# Designing a minibinder for the dethiobiotin synthetase BioD

The target is ATP-dependent dethiobiotin synthetase BioD from Mycobacteriales.

Target sequence: LPPLGRDEAVAVVRQASGAVLVEGAGGVLVRLGVDRNRTPFTLVDLAADLDAPVVVVADPALGTLNHTELTVRALEAGGVACAGIVLSRWPDAPGLAERCNLDDLPEVTGVPIVGRIPDGAAALPPARFAAAAPSWFDGAWLSARSRR

Starting binder: MKIYKEIKGKINGIIIFVYADKNIEDIQDIPENFKHFLISKGITKLTIFQFTPNKITIYEFDEDDD

The predicted pose of the binder on its target:
Amino acid sequence: LPPLGRDEAVAVVRQASGAVLVEGAGGVLVRLGVDRNRTPFTLVDLAADLDAPVVVVADPALGTLNHTELTVRALEAGGVACAGIVLSRWPDAPGLAERCNLDDLPEVTGVPIVGRIPDGAAALPPARFAAAAPSWFDGAWLSARSRR
Amino acid sequence: MKIYKEIKGKINGIIIFVYADKNIEDIQDIPENFKHFLISKGITKLTIFQFTPNKITIYEFDEDDD
Repeated sequence: LPPLGRDEAVAVVRQASGAVLVEGAGGVLVRLGVDRNRTPFTLVDLAADLDAPVVVVADPALGTLNHTELTVRALEAGGVACAGIVLSRWPDAPGLAERCNLDDLPEVTGVPIVGRIPDGAAALPPARFAAAAPSWFDGAWLSARSRR
Repeated sequence: MKIYKEIKGKINGIIIFVYADKNIEDIQDIPENFKHFLISKGITKLTIFQFTPNKITIYEFDEDDD
């Protein structure tokens, strides 16, 4: 089976009309396929090729500062701008670790936190998800994205 | 909503999600519900591309499909 081509991946994504979301299973440096020189490519390369903003999704739990910083630095090394950090599984009653990570993540990464998605959001019925979701994101960030 | 018009109005209205943590089970389900959120806010067509090694999985939603 031939590996997925880098130019092929870009072309497939660009064929879609309307709104487009791209995601990858695993981390930002997972090898997705190869280019024409048989060099592996990753989501960093795909983001650069598509000239697309990247949102980094992070778990607020212990260890997230390290993982998120590594992810942001990998994006930077590839010349890709990070548009924001979104925290997943934000607890109803955040503990000291979650609160400290909320404060520390922008300092460590240089990237603002633009949203916090509550723990259990995936289980919400679609209508309740849709009604609640705007409150999970920074209104200023949402407004800035809509003007561009 | 304003975000939806920006995404909709650009060919480069592509947003890429990168997961910093291996425990992303809830995050995988969020794109599905986020899809419904975007449609409720007037985005009529959404395509989600999921990349795994050597594989692209494509999910399409179109408001007009019955």

All structures and binding outcomes here are computed predictions, not measurements.

## D26K/Q50E

Does D26K/Q50E improve on the starting binder, the initial reference?

Prediction: No, it is no different. In the binder's helix, K26 largely gives up the contact D26 makes with target R89. On the second strand, E50 replaces a hydrogen bond to target E23 with a nearby like charge. Both mutations look unfavorable, yet the pair is tolerated. The reference stays.

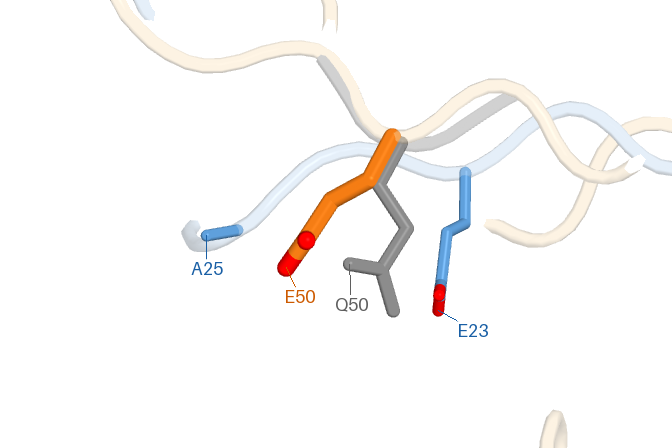
Q50E near target E23 and A25, with the old side chain gray, the new one orange and target residues blue. Throughout, dashed lines are the polar contacts of just the one model drawn; only those that persist from model to model count as bonds in the text.

## D29T/N33A

Would D29T/N33A strengthen the binder's grip?

Prediction: Yes, greatly. Both positions lie in the helix. N33 hydrogen-bonds to the backbone of target A121, A122 and L124, whereas A33 nestles against target F129, W136 and F137. T29 also reaches F129, where D29 has no steady contact, and the pose shifts. A small nonpolar residue plausibly suits this aromatic patch, though this variant alone cannot divide the credit. It becomes the reference, and both mutations carry forward.

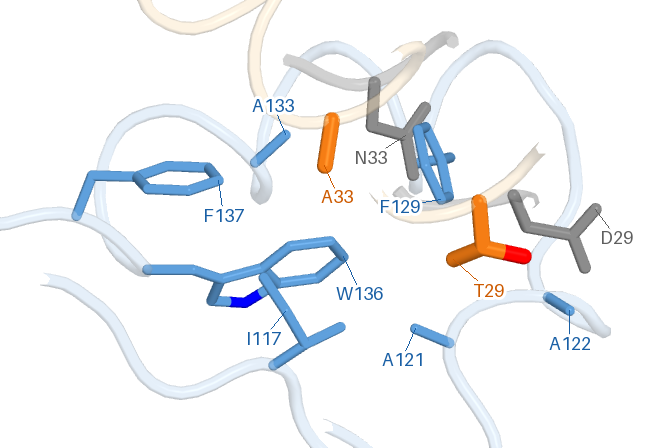
N33A and D29T near target F129, W136 and F137, with the old binder laid onto the new pose.

## Y19F

Does binding get worse or better with Y19F?

Prediction: Most likely neither. Removing the hydroxyl from this first-strand residue costs a hydrogen bond to target E23, but the ring still rests on target V57. That bond appears dispensable, and the mutation is not kept.

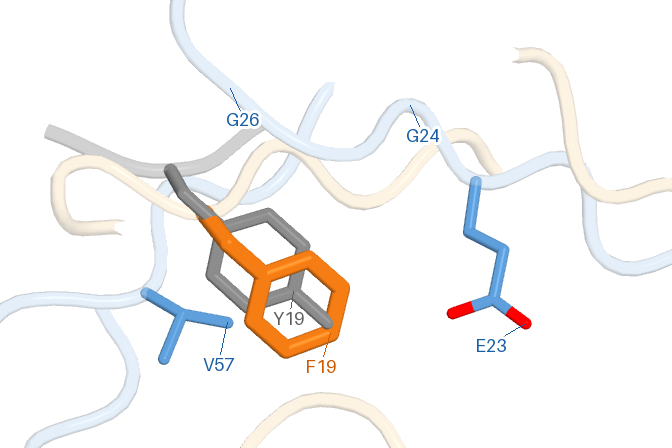
Y19F beside target E23 and V57.

## M1W

Does M1W make a better binder?

Prediction: No, an equivalent one. The binder's N-terminal methionine has no lasting target contact, while tryptophan reaches target A81 and A83. Touching these small side chains from a probably mobile chain end seems to add little. The reference is unchanged.

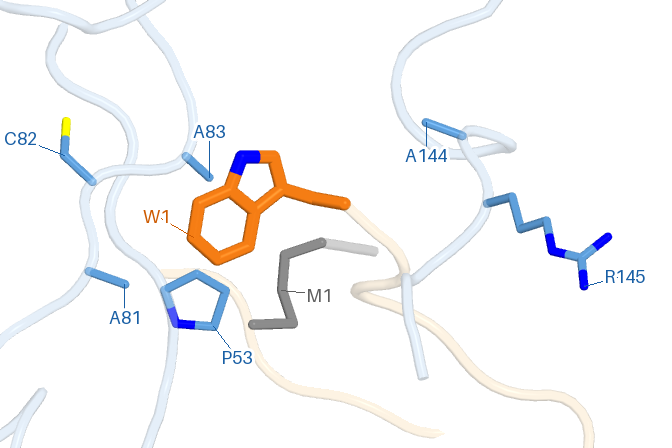
M1W near target A81 and A83.

## A33R/K45L

Would A33R/K45L tighten the grip?

Prediction: No, it weakens it sharply. In the helix, R33 touches target A122 and F129 but loses W136 and F137. On the second strand, L45 keeps its backbone pairing with target A19 but loses lysine's hydrogen bond to S17. A long, charged arginine probably fits the aromatic patch poorly, although K45L may share the blame. Both are dropped.

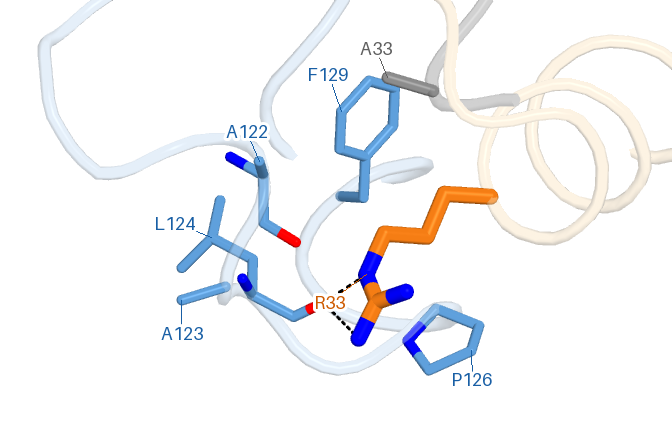
A33R near target A122 and F129, with the old binder laid onto the new pose.

## P31A

Is binding worse or better with P31A?

Prediction: Probably neither. P31 in the helix lies against target E23, while alanine only grazes L21 and E23. Alanine generally suits helices better than proline, but no net benefit appears, so P31 stays.

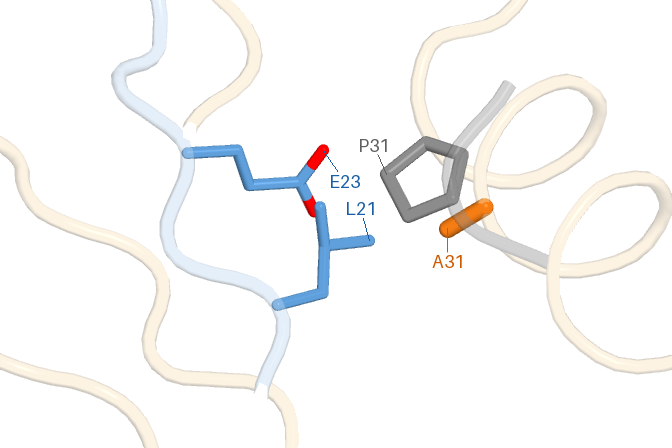
P31A beside target L21 and E23.

## H36Y

Does H36Y improve the binder?

Prediction: No, it makes little difference. Histidine and tyrosine at this helix position both lie against target F129 and A130, so one ring seems to serve as well as the other. H36 stays.

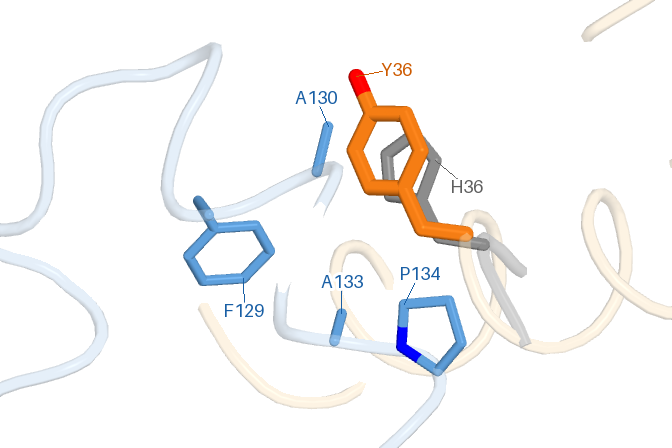
H36Y beside target F129 and A130.

## Y4M/P53Y

Would Y4M/P53Y strengthen binding?

Prediction: No, binding stays roughly where it is. Both sites are in binder loops. Y4 only brushes target L142, whereas M4 meets P106, G110 and P112. Y53 contacts target L32 in place of the V30 that proline touches. These exchanges bring no net gain, and neither is kept.

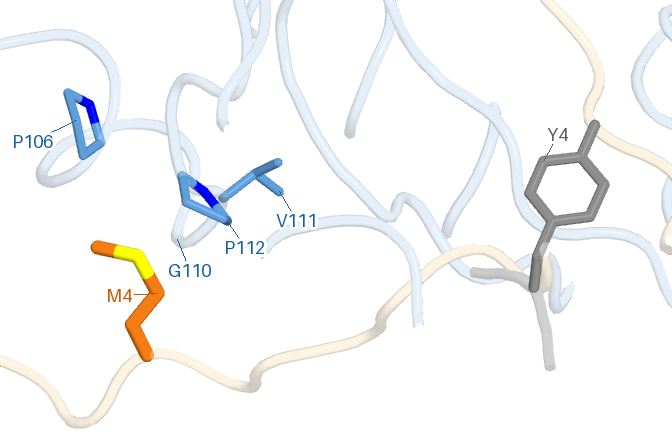
Y4M near target P106, G110 and P112, with the old binder laid onto the new pose.

## G13M/L38W

Does binding fall or rise with G13M/L38W?

Prediction: Most likely neither. M13, in the loop before the first strand, keeps glycine's backbone hydrogen bonding to target V20 and adds contact with A19. In the helix, W38 meets target A19 and V20, where leucine meets L142. The extra bulk is accommodated without reward, and the reference stands.

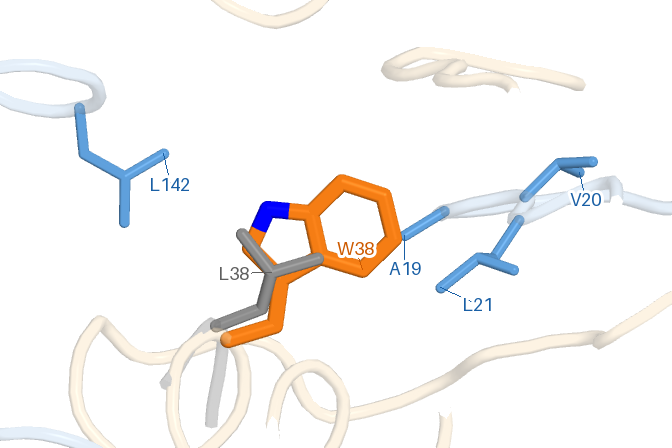
L38W near target A19, V20 and L142.

## E6W

Does E6W make this a better binder?

Prediction: No, it is about the same. E6, in a loop, skims target S146 and R147, while tryptophan settles against L142. That pairing is chemically reasonable, but perhaps too peripheral to matter. It is not carried forward.

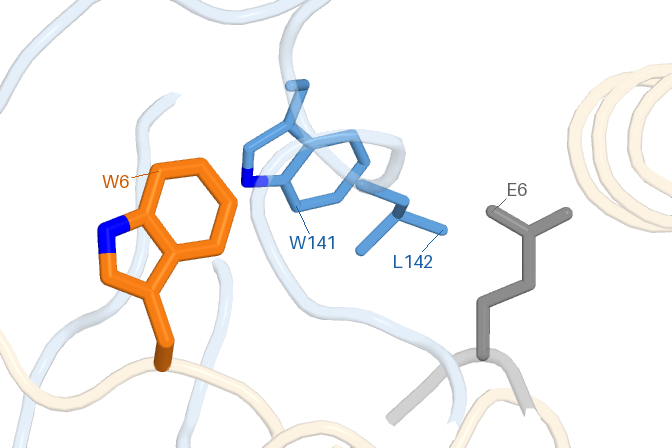
E6W beside target W141 and L142.

## F17L/T47S

Would F17L/T47S firm up the grip?

Prediction: No, the grip hardly changes. On the first strand, L17 retains target V55 but loses the contact phenylalanine makes with L21. On the second, S47 loses threonine's contact with target A16. Both keep their backbone hydrogen bonds, which may explain why smaller side chains are tolerated. Neither is kept.

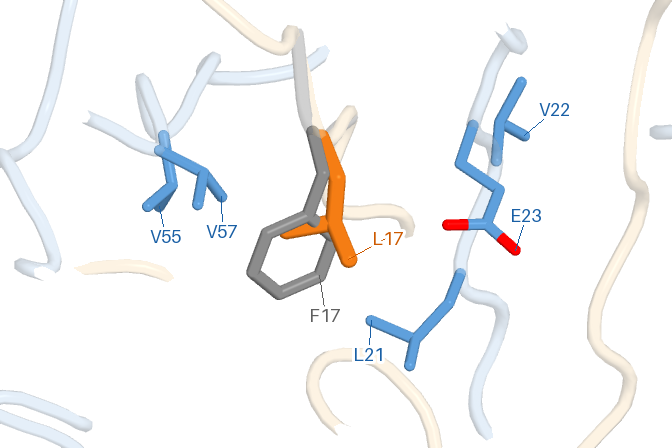
F17L among target L21, V22 and V55.

## A33N

Does binding get worse or better with A33N?

Prediction: Much worse, most likely. Restoring asparagine to the helix keeps contact with target F129 but loses W136 and F137, and binder T29 comes away from F129. Because T29 is still present, this variant shows that the earlier predicted gain depends on A33. The larger, polar amide probably keeps the helix from seating on the aromatic patch. A33 stays.

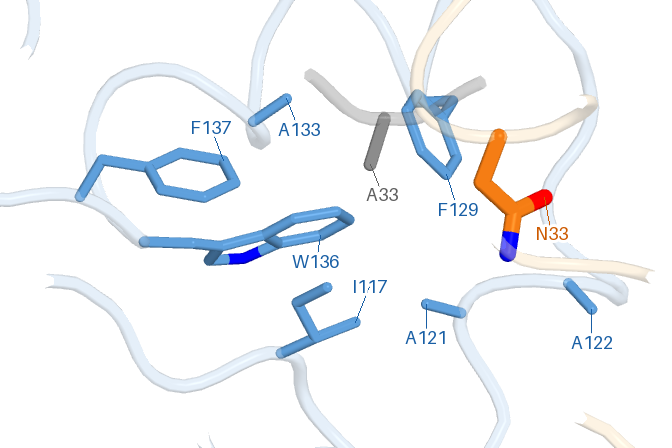
A33N near target F129, W136 and F137.

## H36W

Does H36W give a better binder?

Prediction: No, a comparable one. Tryptophan contacts target F129 and A130, just as histidine and tyrosine do. This helix position appears to have room for a larger ring without profiting from it. The reference is unchanged.

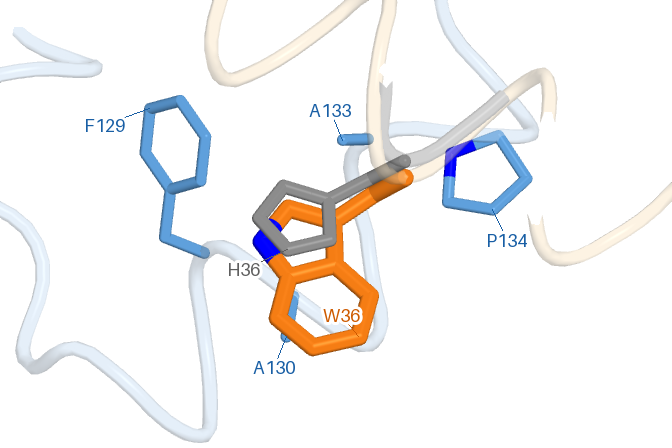
H36W beside target F129 and A130.

## I15N

Would I15N strengthen the hold on the target?

Prediction: No, it weakens it. I15, on the first strand, forms backbone hydrogen bonds with target V20 and V22 and rests against V55. N15 scarcely reaches V20, the pose shifts, and binder G13 and I14 lose their V20 contacts too. Isoleucine is hydrophobic and favors strands, so asparagine likely undermines both packing and strand pairing. I15 stays.

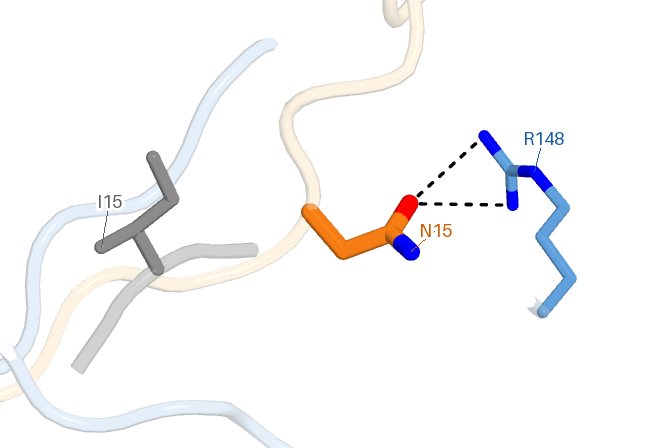
I15N with target R148, the old binder laid onto the new pose.

## I56V

Is binding worse or better with I56V?

Prediction: Most likely neither. I56, on the third strand, touches target L4 and V12, while the shorter valine makes no steady contact. That packing seems to contribute little. The reference keeps I56.

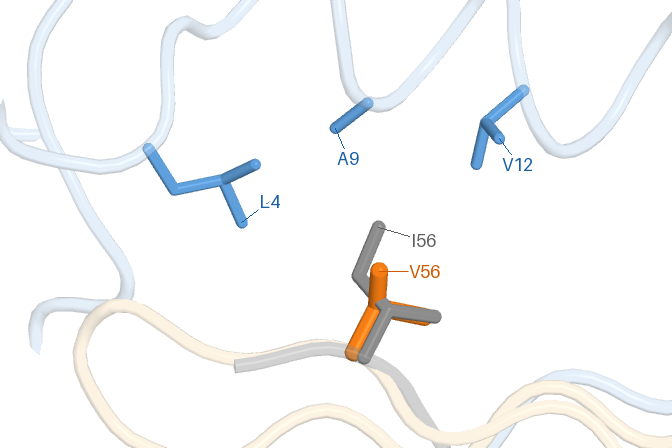
I56V near target L4, A9 and V12.

## L38A

Does L38A improve the binder?

Prediction: No, it is no different. Shortening this helix side chain removes its contact with target L142, which binder I11 now touches. With tryptophan also tolerated in G13M/L38W, size seems unimportant here. L38 stays.

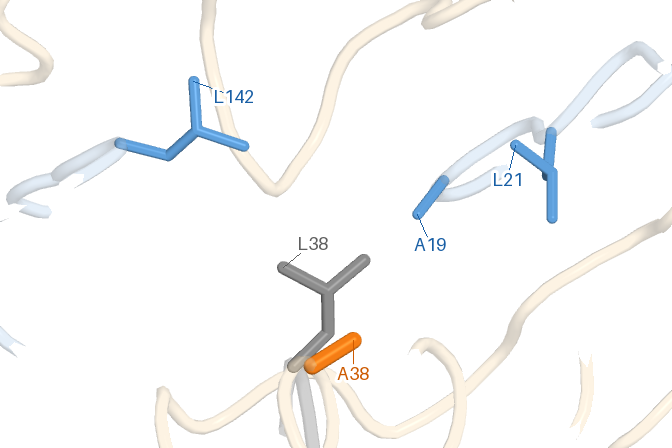
L38A near target A19, L21 and L142.

## A33L

Would A33L strengthen the grip?

Prediction: No, it weakens it. Leucine keeps target F129 and W136 and gains I117, but loses F137. Nearby, binder D26 loses its hydrogen bond to target S88. Being nonpolar is apparently not enough at this helix position: every larger residue tried fares worse than alanine, suggesting a tight space. A33 stays.

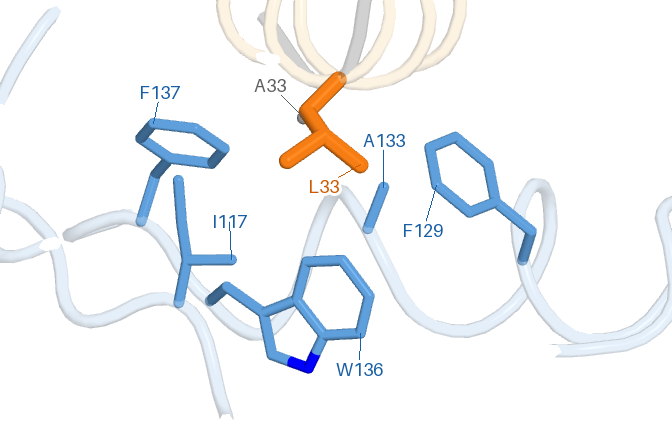
A33L among target I117, F129, W136 and F137.

## A20M

Does binding get worse or better with A20M?

Prediction: Better, most likely. Position 20 lies in the loop just after the first strand. Methionine keeps alanine's backbone pairing with target V57 and its contacts with A58, H67 and T68, and also reaches V56. Binder F17 and Y19 gain backbone hydrogen bonds to target G24. The flexible, nonpolar side chain plausibly fills spare room and steadies the strand. This variant becomes the reference.

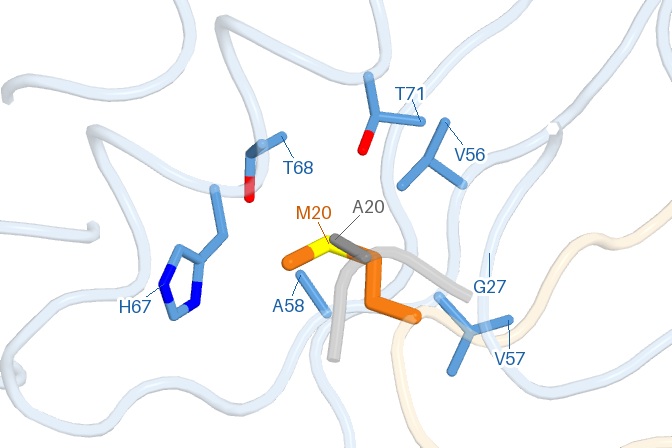
A20M among target V56, A58, H67 and T68.

## F49R

Does F49R make a better binder?

Prediction: No, a worse one. F49, on the second strand, sits among target V12, V13, A16, V20 and V22. Arginine keeps the strand pairing and hydrogen-bonds to the backbone of V12, but retains packing only with V13. The new bond probably cannot repay the cost of replacing an aromatic ring with a charge in this hydrophobic site. F49 stays.

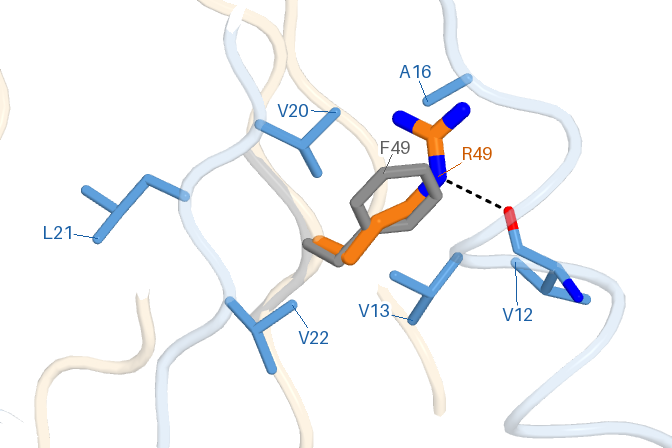
F49R among target V12, V13, A16, V20 and V22.

## What the predictions favor

The best design carries A20M/D29T/N33A. It is predicted to bind far better than the starting binder, with a confidently modelled interface.

Final binder: MKIYKEIKGKINGIIIFVYMDKNIEDIQTIPEAFKHFLISKGITKLTIFQFTPNKITIYEFDEDDD

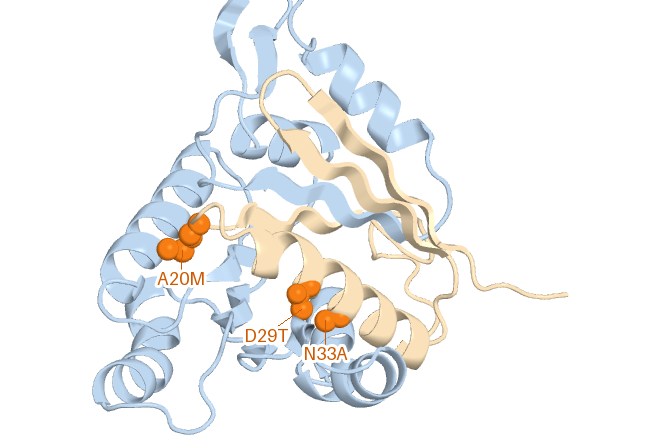
The final complex, with the target pale blue, the binder pale orange and side chains that differ from the start as orange spheres.

The predictions favor a binder whose strands pair with the target's own. The first strand and its adjoining loops bond to the backbone along target V20–G27 and P53–V57, while the second strand follows A19–E23. Binder position 15 favors a hydrophobic strand former such as isoleucine, and position 49 favors phenylalanine against the target's nonpolar cluster. Binder I16, V18 and F51 also pack extensively, though they remain untested.

Side-chain size needs to match the space. At binder position 20, methionine is favored over alanine beside target V56, H67 and T68. At position 33, small, nonpolar alanine is favored against target F129, W136 and F137. T29 accompanies it, but its own contribution is unknown.

Extra bulk at binder positions 1, 6, 36 and 38 brings no predicted gain. The changes to avoid are larger or polar residues at 33, asparagine at 15 and arginine at 49.